Charge and shape at a minibinder interface with the Spo0A C-terminal domain

A site that places carboxylates beside exposed hydrophobic side chains poses a chemical problem: a binder must cover the nonpolar surface without stripping water from charges it cannot pair. The target here, a sporulation initiation factor Spo0A C-terminal domain-containing protein from Eubacteriales, presents such a site. All structures and outcomes described here are model predictions, and none was measured.

The target sequence is: MEKSERIIRTIIGAEKANTHALALSVEVMADLLFRQKIPMDDIYVGSDVYPVVAKRSGKSLTAATRQIERTANLCLDALHSPLAKQYIGRTISARPTPRMLIIYLAFYVHFDKPFFEVIQEHPSLLF

The starting minibinder, of 65 residues, is: MRRRRRRSAAELLARFLRKAIILFEVYLSLNEDSGDSGDKAKPFLEEVFPYFSDYFKRFLKAVSQ

Predicted structure:
């Protein structure tokens, strides 16, 4: 949890950012992907991630969803070429969805390596 | 949990293309880096091919059904 919040704050570049809801989303996603071994294509953030975050943070699903996606978009706005290479592993040409950002950050938190480097080394993780 | 047992051909195609795009991005990254990037791209493609081929065969079977 502390690691996820630190990474998000580093990307956004602002200590004022409310990072908690997105950080919980990243932790829930990492648990689904790497502890529960659920394939990436079978994870739906609206049913598998956001409700869990809402419950754990004491918020309605609507409020949690809005906060998560707002913070995710702040990350996406800030992911310039150097940060995108550092945390995702490539420059961003097409803007990722909040779901894909949560997946990228879950990979980084779990492996201490950006998503595209992990897939390069272990392409079976896509399958 | 909402786990689907059966997937449409359209969904399987979308998943196939998404994987292809990700793998293509990795390939471009290997060629974009300086020096010996070409030396890493060929082994990567060779490692990936069996997984990608298996996934494509499943798609073809689902479509032919």

The binder meets the target through a leading loop and two helices. Its Arg7, Arg15, Arg18 and Lys19 face the target's Asp41 and Asp42, while hydrophobic residues on both helices cover the target's stretch from Phe115 to Phe127. Each candidate is compared with its parent, the best design so far, and a mutation is carried forward only where stated.

The first candidate, L30P, scores below the parent. Leu30, in the binder's first helix, rests against the target's Gln120, whereas the proline variant cannot be placed reliably. Proline lacks a backbone amide hydrogen and probably disturbs the helix.

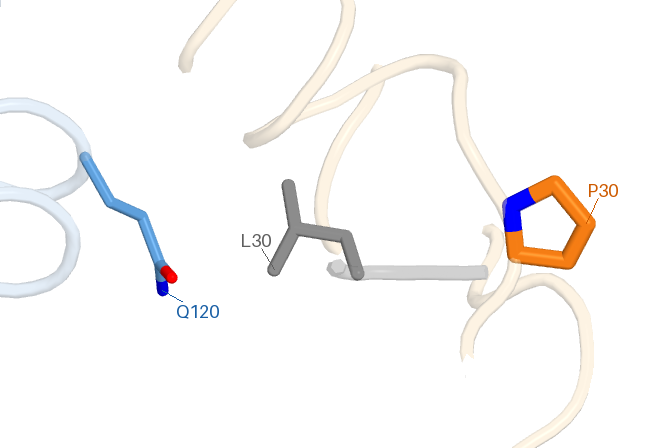
L30P near target Gln120, with the variant overlaid on the parent's pose; the old side chain is gray, the new one orange and target residues blue. In every panel, a dashed line is a polar contact in that particular model; the text follows the consensus of the predictions, so the two can differ.

R7Y is a better predicted binder and becomes the parent. In the binder's loop, a salt bridge to target Asp42 gives way to a tyrosine that both hydrogen-bonds to that residue and lies against it. Elsewhere, binder Ile22 gains contact with target Met40, while binder Arg3 loses its salt bridge to target Asp48. Packing combined with a hydrogen bond appears to suit this position better than charge.

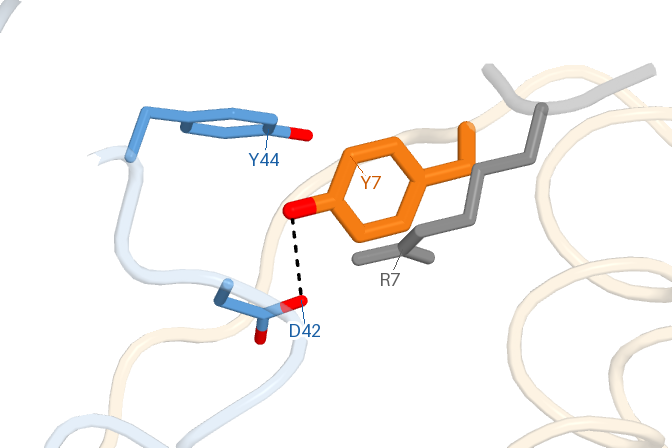
R7Y beside target Asp42 and Tyr44.

R15E comes out behind. Arg15, in the first helix, touches the target's Asp41, pairs with Asp42 and hydrogen-bonds to Tyr44. Glutamate instead brings a negative charge close to Asp41, which also loses its salbridge to binder Arg18. Repulsion and lost pairing plausibly outweigh the new hydrogen bonds that binder Tyr7 and Tyr55 make to Asp41.

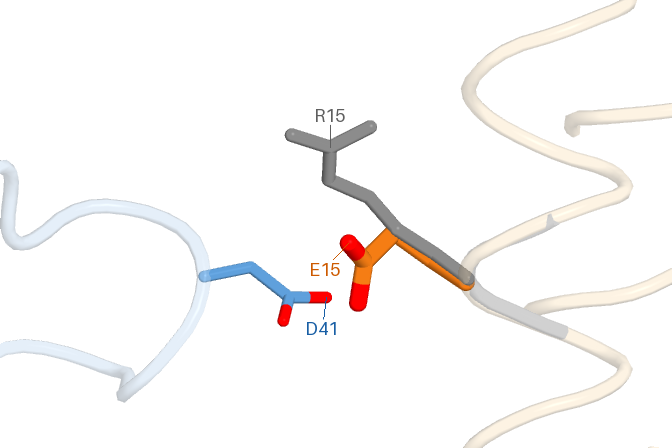
R15E near target Asp41, with the parent overlaid on the new pose.

With L30I, the prediction is essentially unchanged, and the parent stays. Isoleucine meets target Gln120 as leucine does, suggesting that either aliphatic shape serves. A new salt bridge between binder Asp33 and target Lys85 brings no evident benefit.

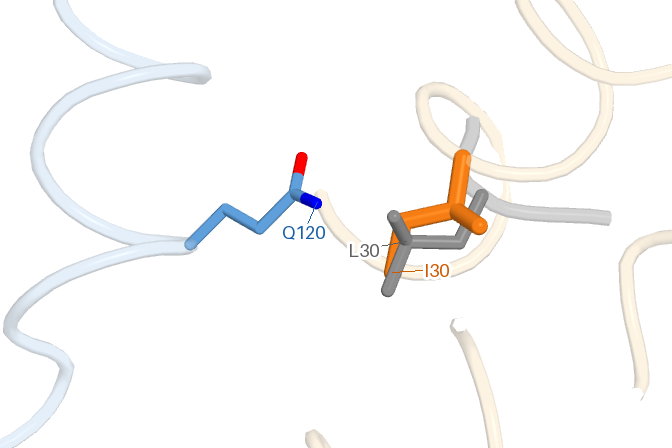
L30I beside target Gln120.

E47R is inferior by the score. Glu47, in the binder's second helix, lies against target Pro123; arginine trades this contact for a hydrogen bond to the backbone of target Gln120. That bond may not repay the lost packing and the cost of ordering a long side chain.

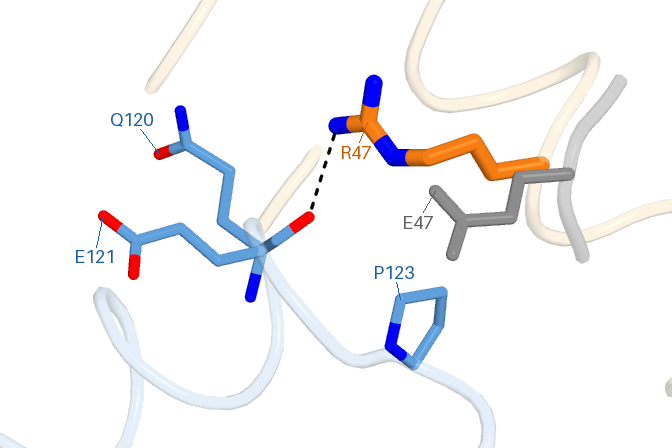
E47R with target Gln120, Glu121 and Pro123.

Y7F yields a poorer predicted binder. Without its hydroxyl, the loop's ring loses the hydrogen bond to target Asp42 and only grazes that residue, and binder Ile22 parts from target Met40. Tyrosine's advantage therefore seems to depend on the hydroxyl, which may hold the ring in place.

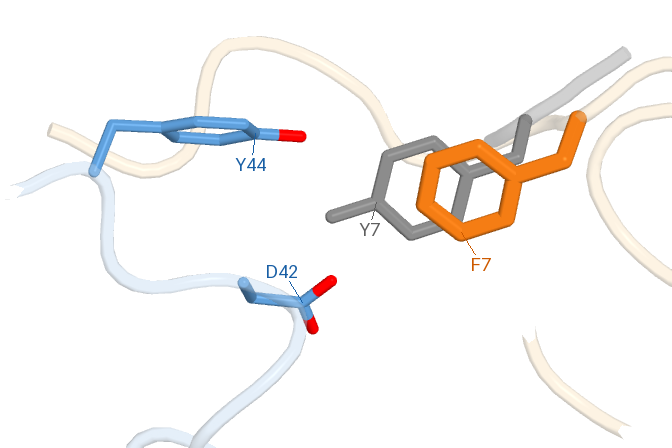
Y7F beside target Asp42 and Tyr44.

Y51V scores far below the parent. Tyr51, in the second helix, spans the target's Ser124 and Phe127, but valine reaches only Phe127. Packing of binder Tyr7 on target Asp42, and of binder Ile22 on target Met40, also disappears. The short, branched side chain probably leaves the interface underfilled.

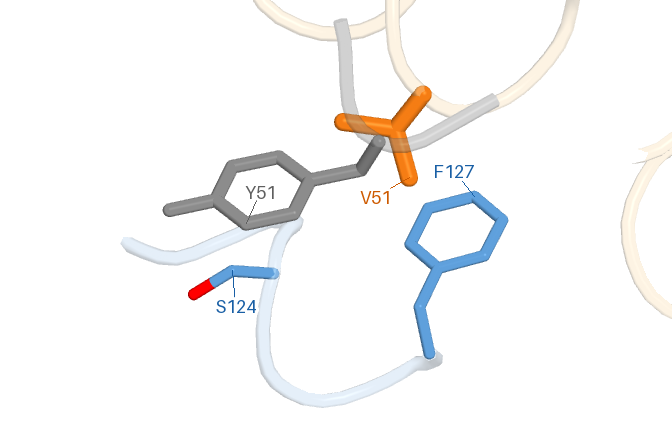
Y51V with target Ser124 and Phe127.

K19R comes out far behind. Lys19, in the first helix, forms a salt bridge with target Asp41, hydrogen-bonds to the backbone of target Leu126 and lies along Phe127. The arginine variant has no dependable pose, so contacts cannot settle the cause. Since charge is conserved, the bulkier guanidinium may simply not fit where the acidic and hydrophobic regions meet.

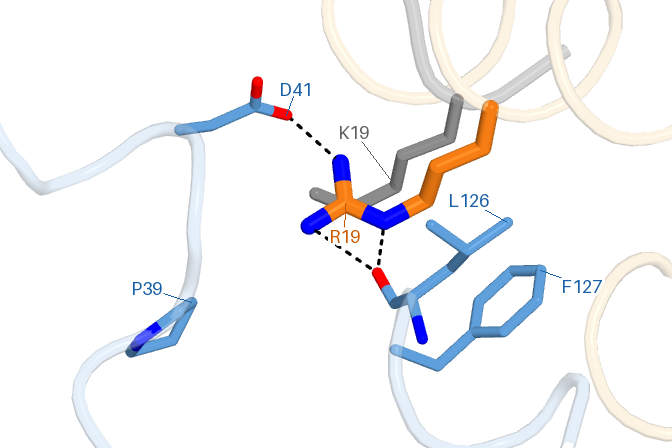
K19R among target Pro39, Asp41, Leu126 and Phe127.

Y55P is a far poorer predicted binder. Tyr55 helps cover target Phe127, and with proline the binding arrangement becomes uncertain. Loss of the ring and distortion of the second helix could both contribute.

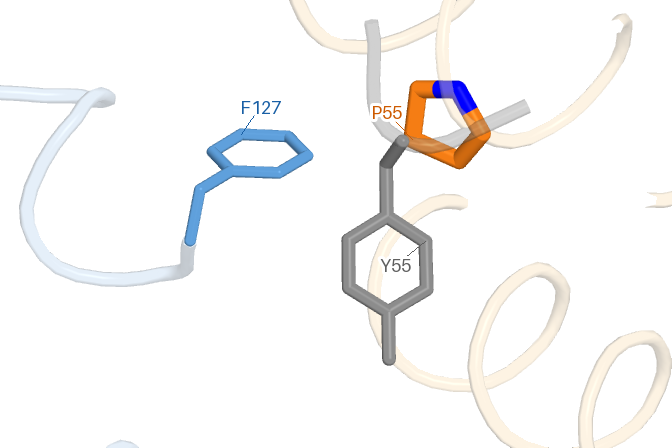
Y55P beside target Phe127.

By the score, R15L is inferior to the parent. Leucine keeps contact with target Asp41 but cannot reproduce arginine's bonds to Asp42 and Tyr44. Binder Arg18 also loses its pairing with Asp41 and sits near the like-charged target Arg99. Nonpolar bulk is apparently insufficient here.

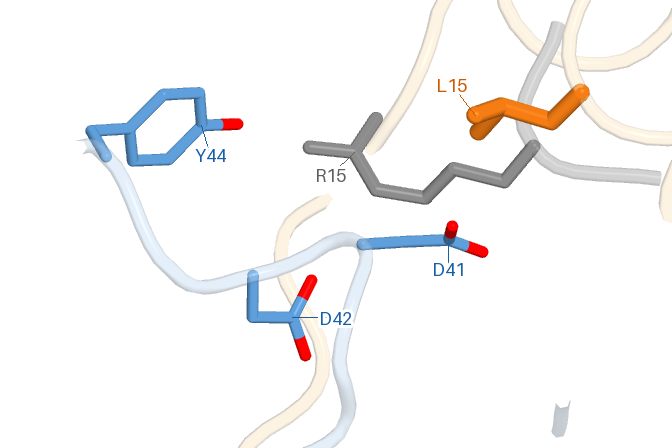
R15L with target Asp41, Asp42 and Tyr44.

R15G also scores below the parent. Glycine makes no lasting target contact, and binder Tyr7 and Ile22 lose their packing on target Asp42 and Met40, respectively. Removing arginine thus seems costly even without introducing a repulsive charge, although glycine may also loosen the helix.

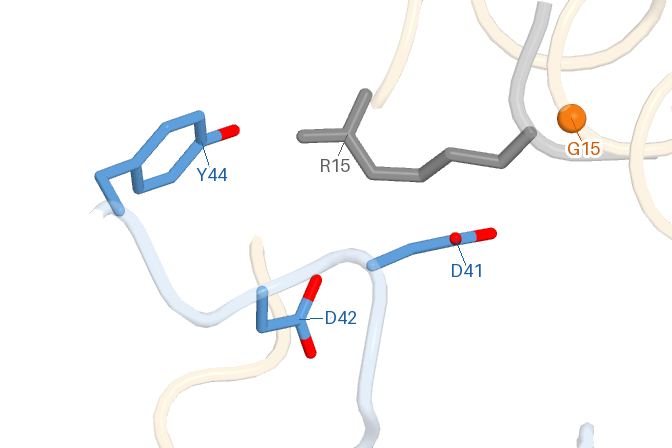
R15G with target Asp41, Asp42 and Tyr44.

S29D comes out far ahead in the prediction and is carried forward. Ser29, in the first helix, only brushes target Gly89, whereas aspartate lies against the neighbouring Arg90 and forms a salt bridge with it. Giving this target loop a complementary charge likely explains the gain, which comes although binder Val26 loses contact with target Phe116.

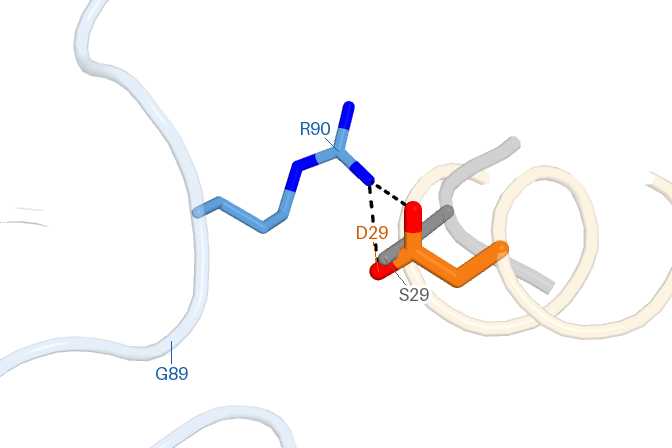
S29D beside target Gly89 and Arg90.

Against this new parent, L30E is far inferior by the score. Leucine's contact with target Gln120 gives way to a complex that cannot be modelled with confidence. Glutamate is generally comfortable in helices, so the likelier problem is a charge where nonpolar packing is preferred, consistent with the tolerance of isoleucine.

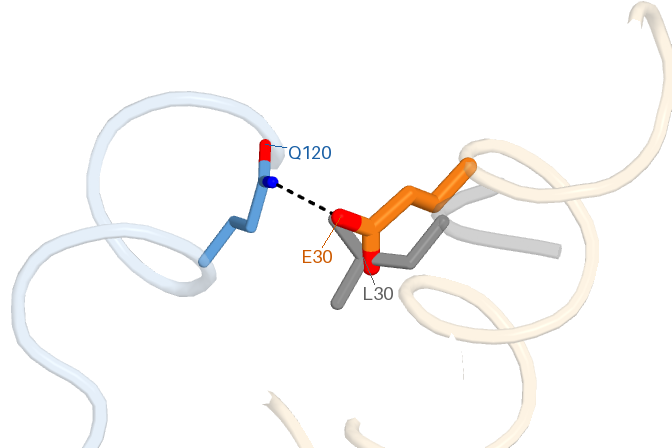
L30E near target Gln120.

F52L scores above the parent and replaces it. Both phenylalanine and leucine at this second-helix position contact target Phe127, so the contacts do not explain the gain. Leucine may fit more easily among the surrounding rings.

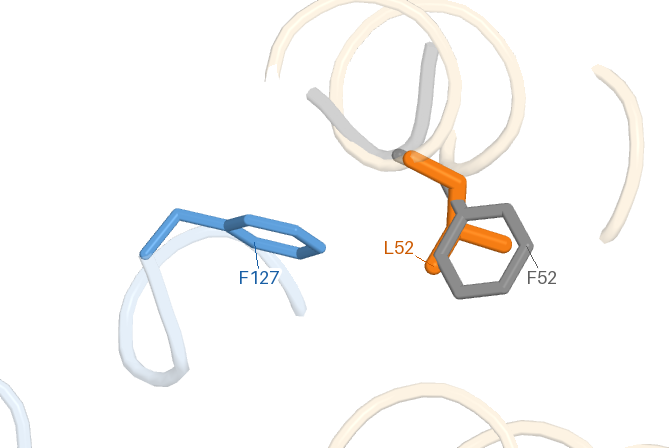
F52L beside target Phe127.

R15M gives a poorer predicted binder. Methionine touches target Asp41, but arginine's salt bridge to Asp42 and its hydrogen bonds to Tyr44 and the Asp41 backbone are gone. Binder Tyr7 takes up hydrogen bonds to those last two partners, apparently without compensating. A long, flexible side chain seems no substitute for the guanidinium group.

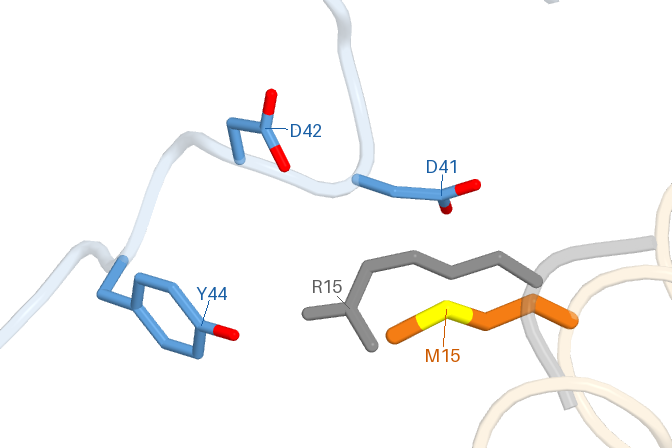
R15M with target Asp41, Asp42 and Tyr44.

A10E scores about level with the parent and is not kept. Neither alanine nor glutamate, early in the first helix, makes a persistent target contact, which probably accounts for the indifference.

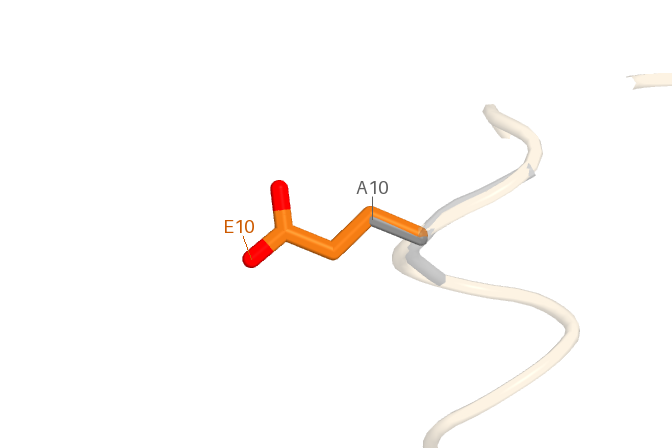
A10E, with no target residue near enough to be drawn.

The best design overall carries R7Y/S29D/F52L. It is a far better predicted binder than the starting design, and its interface is modelled with confidence.

Its sequence is: MRRRRRYSAAELLARFLRKAIILFEVYLDLNEDSGDSGDKAKPFLEEVFPYLSDYFKRFLKAVSQ

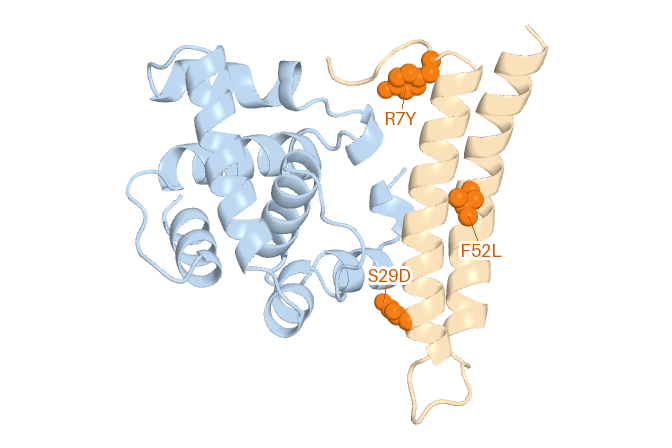
The final complex, with the target pale blue, the binder pale orange and the side chains of R7Y/S29D/F52L as orange spheres.

The predictions favor a binder that answers each charged region of this target specifically. Around the target's Asp41 and Asp42, they favor tyrosine with its hydroxyl at binder position 7, arginine at 15 and lysine in particular at 19, with Arg18 supplying another salt bridge. Opposite the target's Arg90, they strongly favor aspartate over serine at binder position 29.

The remaining interface rests mainly on packing. Around target Phe127, the preferred binder residues are tyrosines at 51 and 55 and leucine at 52. Leucine or isoleucine at 30 suits target Gln120, and glutamate is preferred to arginine at 47, against target Pro123. The binder's Ile22, Leu23, Val26, Phe44 and Val48 add hydrophobic cover, although no candidate tests them. The predictions disfavor proline at the helical contact positions tried, acidic residues at 15 or 30, uncharged replacements at 15 and a small side chain at 51. They also caution against seemingly conservative exchanges, such as K19R and Y7F, where a polar group makes precise contacts.